The target is a TonB C-terminal domain-containing protein.

Target sequence: MVKPPYPPMSKRLQEAGTAIVQLLIDERGAIESAHVVRSSGYRRLDDAARDAVLASTCTPHIVDGTVKRATAAVPFTFGFTN

Starting nanobody, numbered sequentially along the chain: QVQLQESGGGLVQPGGSLRLSCAASGSIGYSVDMGWYRQTPGNQRELVATIDYFGRPDYADSLKGRFTISRENAENTVYLQMNSLKPEDTAIYYCKYRELDGNFRFRDYWGQGTQVTVSS

In silico complex, binder last:
């Protein structure tokens, strides 16, 4: 499961929110780029979300036998439990 | 579980127009592509058009200019505007939804299909 680690300083400062990360998947299924398109409100959280996406891999996006580049927007919610 | 609901098919004369719609509901993952395929008896499904999350379409070469795909992300709905319909366009049209799950794997969902019949 692609889940960014909660940054320790963000936990201490009780920073929370949702970042939306746009990603590009190349023809090999590698994540070519990722950009935060909606901030969580905190750069540390935004960076953690983007970095988690960049550290991940996908499978190739195949449409009708043809490998294509793909785009997606993925939300990451940072919050507290307990 | 994603559910897809197609509508808008029917009987039309050559040269006519139809607009298909397909709404995705249920447990929605990270949206990638939506699209339309069509199938005639005895043949494989063929691609008609796809549209990515940002509204960028891709059409089968033979259908460019007559069909327009669009999407409404707030409603997870895709549309296919079909103009200048020909008897060759008679087929069952299937909606397809592709998502990226939480493990960054693609998952495909198919509608049950809507019949389009173009006859003189």
């Amino acid at each position: 499961m692609v889940k960014p680690p909660y940054p320790p300083m963000s936990k201490r400062l009780q920073e929370a929110g949702t970042a939306i990360v746009q990603l590009l998947i190349d023809e090999r299924g590698a994540i070519e780029s990722a950009h935060v398109v909606r901030s969580s409100g905190y750069r540390r959280l935004d960076d953690a979300a983007r970095d988690a996406v960049l550290a991940s891999t996908c499978t190739p996006h195949i449409v009708d036998g043809t490998v294509k580049r793909a785009t997606a927007a993925v939300p990451f919610t940072f919050g507290f439990t307990n | 579980q994603v559910q897809l609901q197609e509508s808008g098919g029917g009987l039309v004369q050559p040269g006519g127009s139809l607009r298909l719609s397909c709404a995705a509901s249920g447990s929605i993952g990270y949206s990638v592509d939506m699209g339309w395929y069509r199938q005639t008896p005895g043949n494989q499904r063929e691609l008609v058009a796809t549209i990515d999350y940002f509204g960028r379409p891709d059409y089968a070469d033979s259908l460019k200019g007559r069909f327009t795909i669009s999407r409404e992300n707030a409603e997870n709905t895709v549309y296919l505007q079909m103009n200048s319909l020909k008897p060759e366009d008679t087929a069952i049209y299937y909606c397809k939804y592709r998502e990226l799950d939480g493990n960054f794997r693609f998952r495909d969902y198919w509608g049950q299909g809507t019949q389009v019949t173009v006859s003189s």

Nothing here was measured at the bench: every structure and every effect on binding is a model's prediction.

The first trial changed L to V at position 100, in the binder's CDR3, and the predicted effect on binding was detrimental. L100 had rested against the target's I25 and C58, whereas the shorter valine met A72 instead, suggesting that leucine's reach mattered. The starting design remained the baseline, the best design so far.

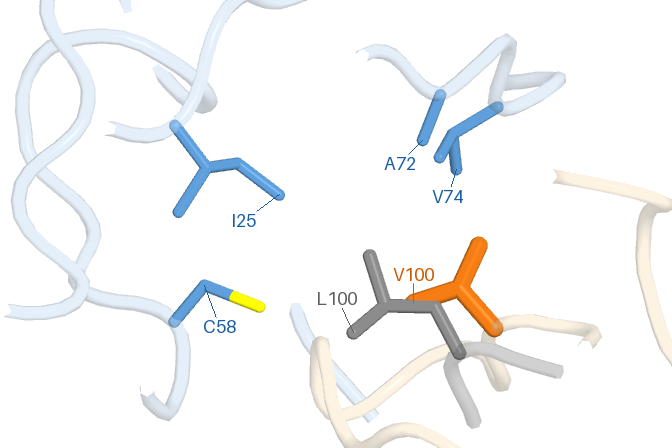
L to V at position 100 near target I25, C58, A72 and V74, with the old side chain gray, the new one orange and target residues blue. Throughout, dashed lines are the polar contacts of just the one model drawn; the text goes by what most predictions agree on, which may be fewer bonds.

With F to Y at position 54, in CDR2, the interface was predicted to bind better. The ring kept its packing against the target's Q22 and T71 and added a hydrogen bond to Q22. Tyrosine's hydroxyl probably suited these polar neighbors, and the substitution entered the baseline.

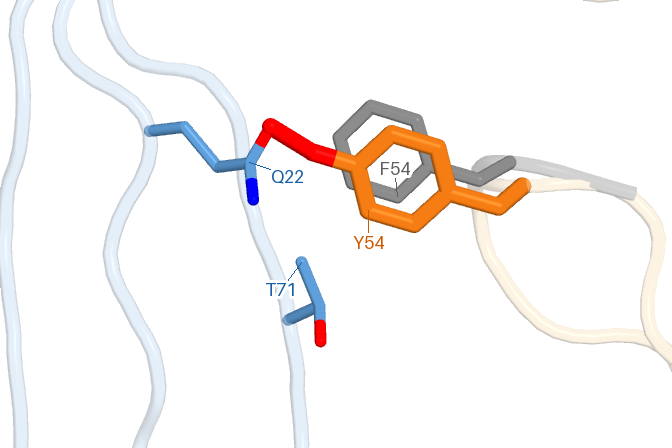
F to Y at position 54, beside target Q22 and T71.

Carrying L to W at position 100, the binder formed a far weaker predicted interaction than the baseline. Leucine had packed against the target's I25, but the variant could not be placed reliably. Together with the valine result, this suggested a site particular about size.

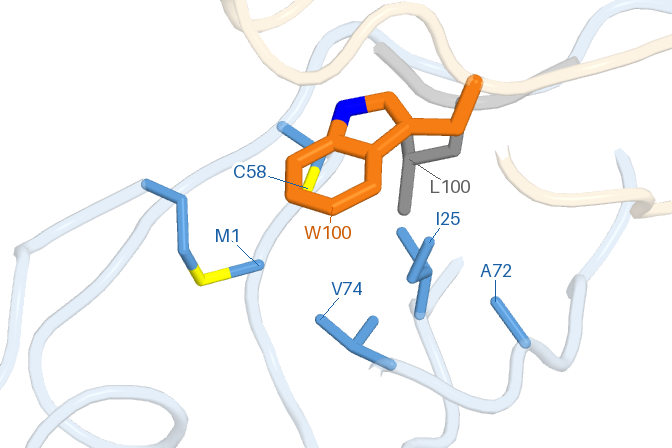
L to W at position 100, near target I25, C58, A72 and V74.

The next mutant combined Y to K at position 54, D to L at position 58 and F to W at position 106, and was expected to bind less avidly than the baseline. In CDR2, K54 lost the hydrogen bond to the target's Q22 and only grazed T71, while L58 gave up a salt bridge to K68. In CDR3, W106 lost the target's A70 but gained hydrogen bonds to T59 and the backbone of P60. The individual contributions could not be separated.

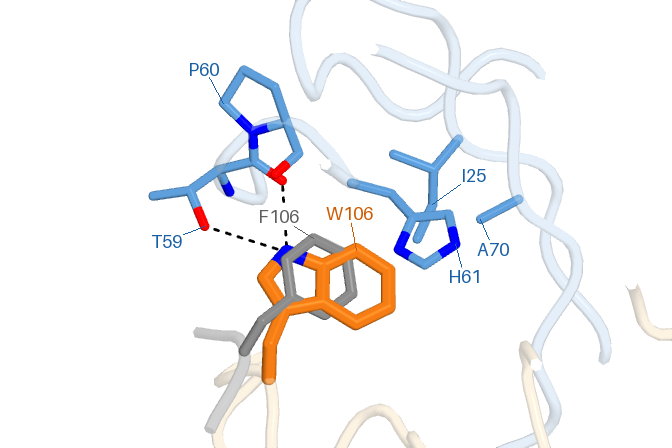
F to W at position 106, near target I25, P60, H61 and A70.

Changing Y to F at position 54, P to T at position 57 and R to G at position 105 had a strongly detrimental predicted effect. No dependable pose emerged. The binder's P57 had made no steady contact, but its R105, in CDR3, had packed on the target's T59 and hydrogen-bonded to the backbone of target T57. Since the starting design had tolerated F54, that reversal alone seemed unlikely to explain the drop.

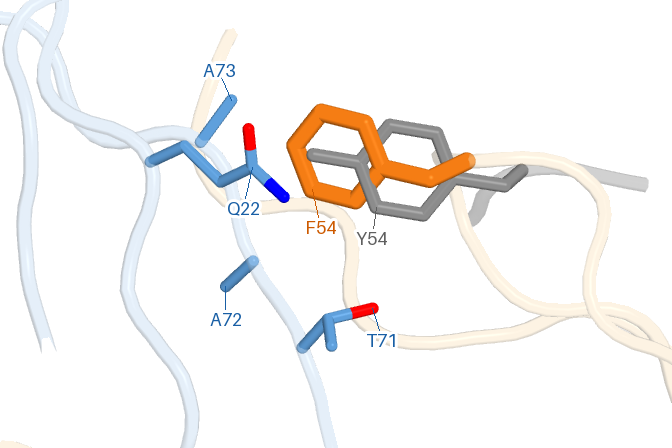
Y to F at position 54, near target Q22, T71, A72 and A73.

For the variant with F to W at position 104, in CDR3, the modelled interface bound worse. Phenylalanine had sat among the target's V2, L23, I31, V53, S56 and V74, a largely hydrophobic patch. Tryptophan gained C58 and a hydrogen bond to S56 but lost I31 and V74, and the binder's neighboring N103 and R105 each lost a contact. The larger ring may have displaced the loop.

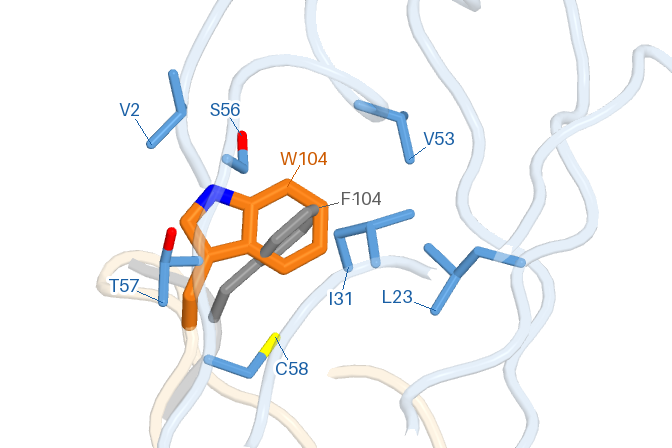
F to W at position 104, among target V2, L23, I31 and S56.

With D to N at position 33, in CDR1, the computed interaction was far weaker than the baseline's. Both residues packed against the target's H61 and hydrogen-bonded to it, so the contacts did not explain the loss. Aspartate's negative charge may have mattered beside the histidine.

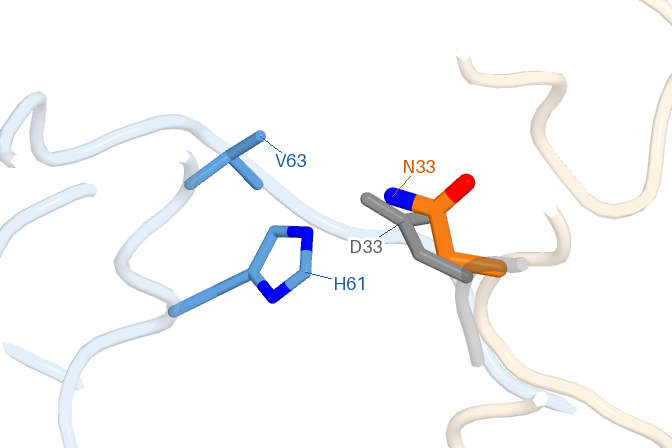
D to N at position 33, beside target H61 and V63.

The mutant with F to T at position 106 was predicted to bind far less avidly. The phenyl ring had spanned the target's I25, P60, H61 and A70, and with threonine the binder's placement became uncertain. A small polar side chain probably could not cover that surface.

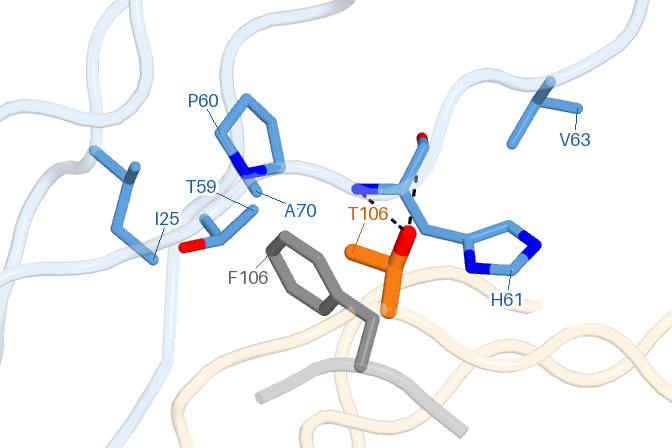
F to T at position 106, near target I25, P60, H61 and A70.

The predicted effect of F to G at position 104 was strongly detrimental. Glycine made backbone hydrogen bonds to the target's T59 but abandoned the hydrophobic patch, and the binder's G102 and N103 lost their bonds to target V2 and M1. The site appeared to need a nonpolar side chain.

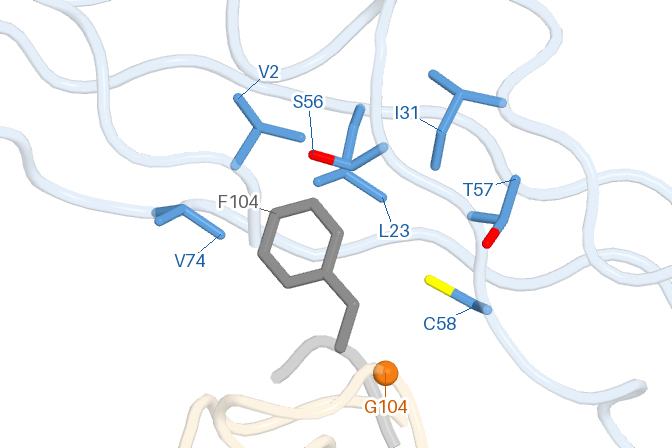
F to G at position 104, near target V2, L23, I31 and C58.

With S to V at position 31, G to A at position 102 and F to I at position 106, the interface was predicted to bind far worse, and no reliable pose was found. In the baseline, CDR1's S31 only brushed the target's T71, CDR3's G102 made a backbone hydrogen bond with target V2, and F106 packed broadly. Losing that ring was a plausible cause, though untested on its own here.

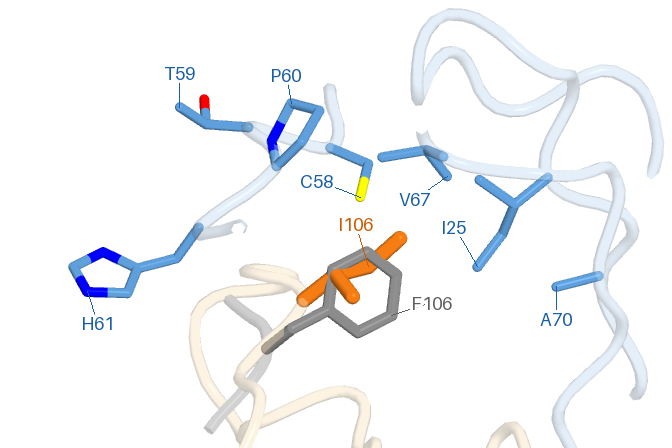
F to I at position 106, near target I25, P60, H61 and A70.

Carrying F to L at position 104, the binder formed a stronger predicted interaction than the baseline. Leucine kept only V2 from phenylalanine's patch on the target, so local packing did not explain the gain. Elsewhere, the binder's V32 gained contact with target H61 and its Y53 hydrogen-bonded to Q22, although G102 lost its backbone bond. A smaller hydrophobic residue may have let the binder settle differently. This became the baseline.

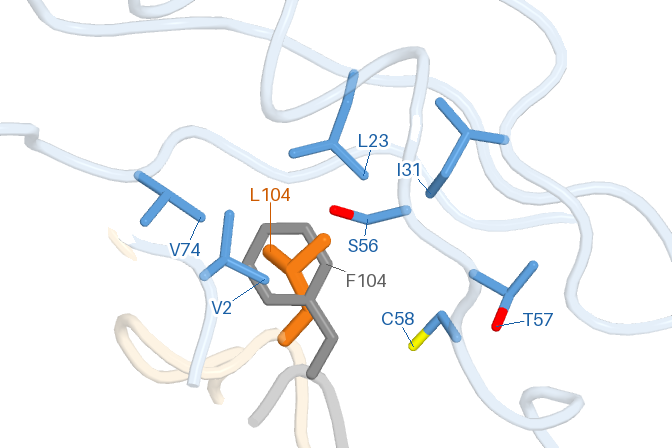
F to L at position 104, near target V2, L23, I31 and C58.

The mutant with V to Y at position 32, in CDR1, was expected to bind far less avidly. Valine had nestled against the target's H61, whereas the variant had no trustworthy pose. There was probably too little room for an aromatic ring.

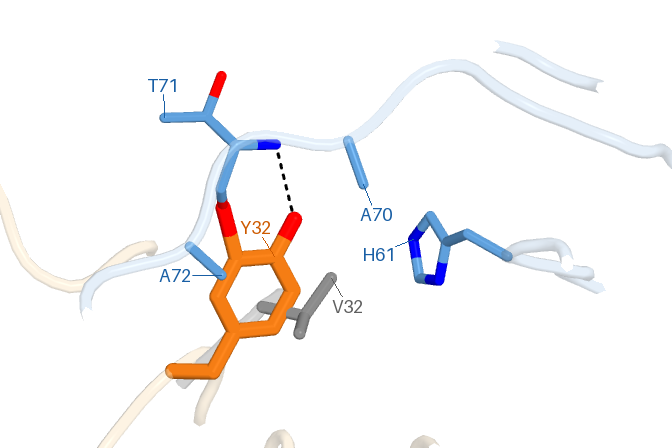
V to Y at position 32, near target H61, A70, T71 and A72.

The predicted effect of S to L at position 31 was about neutral. Serine had skimmed the target's T71, and leucine merely skimmed T71 and A72, as would be expected at the edge of an interface. The baseline kept serine.

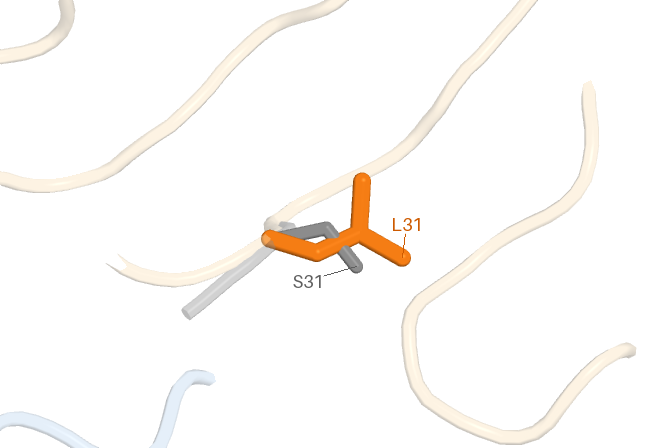
S to L at position 31, with no target residue close enough to draw.

For the variant with L to E at position 104, the modelled interface bound far worse. Leucine had packed against the target's V2, while the glutamate variant could not be positioned with confidence. Burying a charge in this greasy patch was likely costly.

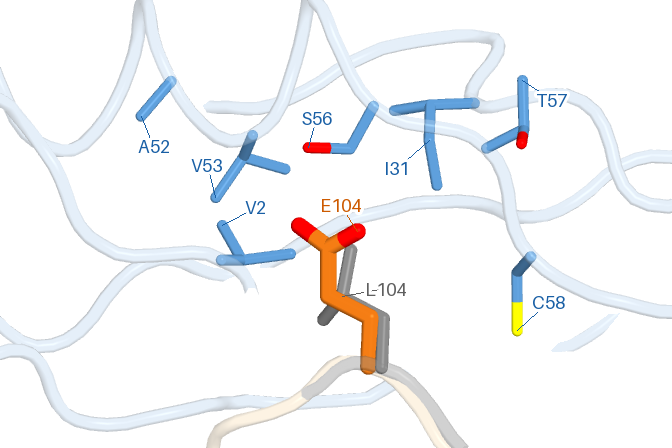
L to E at position 104, laid onto the earlier design's pose near target V2, I31, V53 and C58.

With F to K at position 106, the computed interaction was far weaker than the baseline's. The ring had lain against the target's I25, C58, P60 and H61, and lysine left the pose unresolved. A flexible, charged chain seemed a poor replacement for a flat nonpolar face.

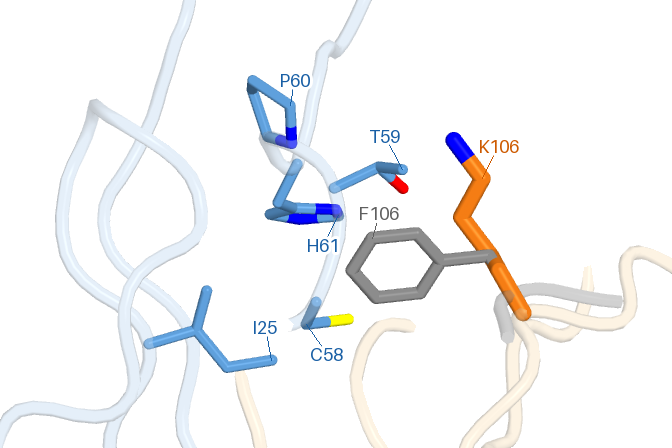
F to K at position 106, laid onto the earlier design's pose near target I25, C58, P60 and H61.

The mutant with D to L at position 58, now on its own, was predicted to bind less avidly. The salt bridge to the target's K68 gave way to glancing contact with V63 and K68. That lost charge pairing was the likely cause, and may also have hurt the earlier combination containing this substitution.

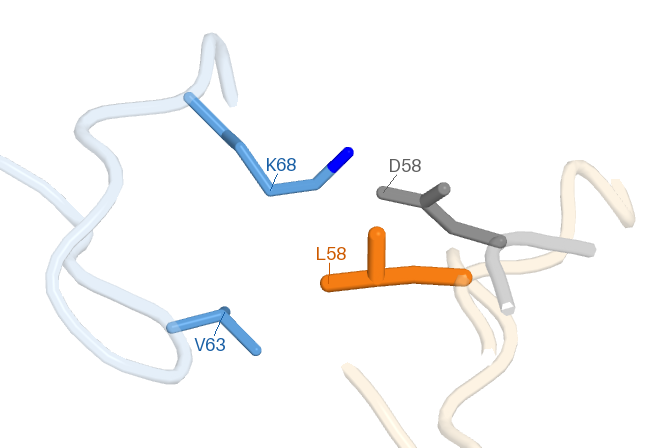
D to L at position 58, beside target V63 and K68.

Changing Y to G at position 30, Y to K at position 53 and N to T at position 103 had a favorable predicted effect. In CDR1, Y30 had packed on the target's P75, while glycine only skirted A72 through P75. In CDR2, Y53 had contacted target Q22 and T71 through A73, while lysine kept just T71. In CDR3, T103 touched target M1 more lightly than asparagine had, and L104 moved from V2 to M1 and V53. These mostly lighter contacts did not explain the gain, and no single substitution could be credited. All three joined the baseline.

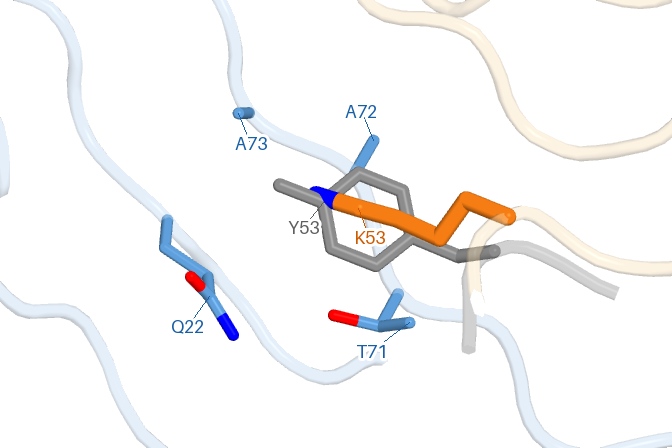
Y to K at position 53, near target Q22, T71, A72 and A73.

For the variant with L to W at position 104, the interface was predicted to bind far worse. Leucine had packed on the target's M1, V53 and C58. Tryptophan lost M1 but also reached V2, L23, S56 and F76, and made a backbone hydrogen bond with T59. Meanwhile the binder's L100 lost target L23, I25 and V74, so the large ring may have gained its contacts at that residue's expense.

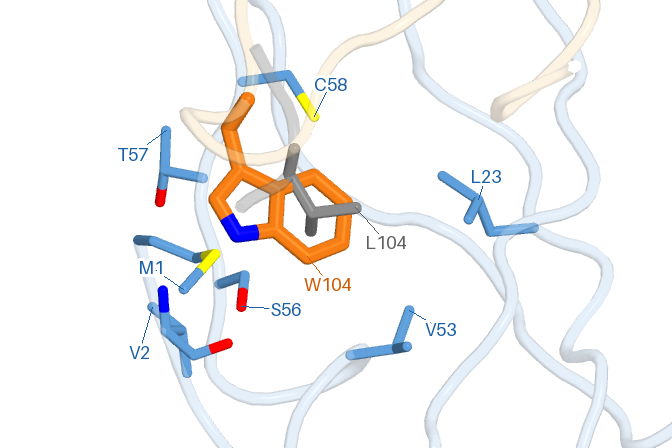
L to W at position 104, among target M1, V2, L23, V53 and C58.

The best design overall therefore carried G30, K53, Y54, T103 and L104. It was predicted to bind far better than the starting nanobody, with a confidently modelled interface.

Final sequence: QVQLQESGGGLVQPGGSLRLSCAASGSIGGSVDMGWYRQTPGNQRELVATIDKYGRPDYADSLKGRFTISRENAENTVYLQMNSLKPEDTAIYYCKYRELDGTLRFRDYWGQGTQVTVSS

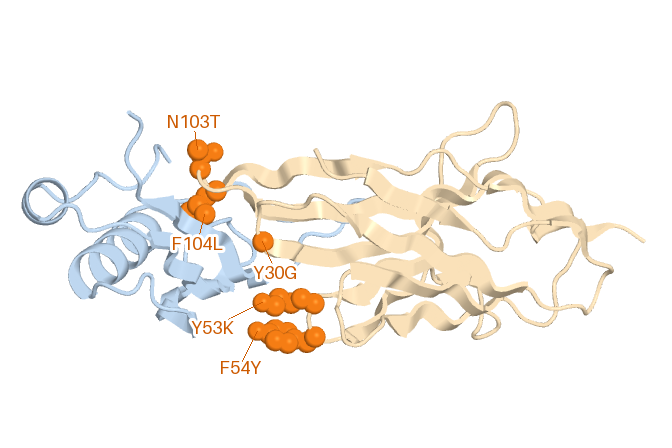
The final complex, with the target pale blue, the binder pale orange and the side chains that differ from the start as orange spheres.

Against this target, the predictions favored a well-fitted hydrophobic CDR3. Binder position 100 did best with leucine, against target L23, I25, C58, A72 and V74. Position 104 also preferred leucine, against M1, V53 and C58, and position 106 preferred phenylalanine, against I25 and H61.

Around that core, the predictions favored specific partners: a compact V32 and an acidic D33 at the target's H61, Y54 hydrogen-bonded to Q22, and D58 paired with K68. The binder's R98 also engaged target H61 and the backbone of I62, and its framework L47 packed on D64, though neither was varied. Position 31 tolerated leucine, and the tyrosines at 30 and 53 were dispensable in the combination tried.

The predictions argued against tryptophan at 100 or 104, tyrosine at 32, shrinking 100 to valine or 104 to glycine, placing a charge at 104 or 106, giving up the ring at 106, and removing either aspartate at 33 or 58.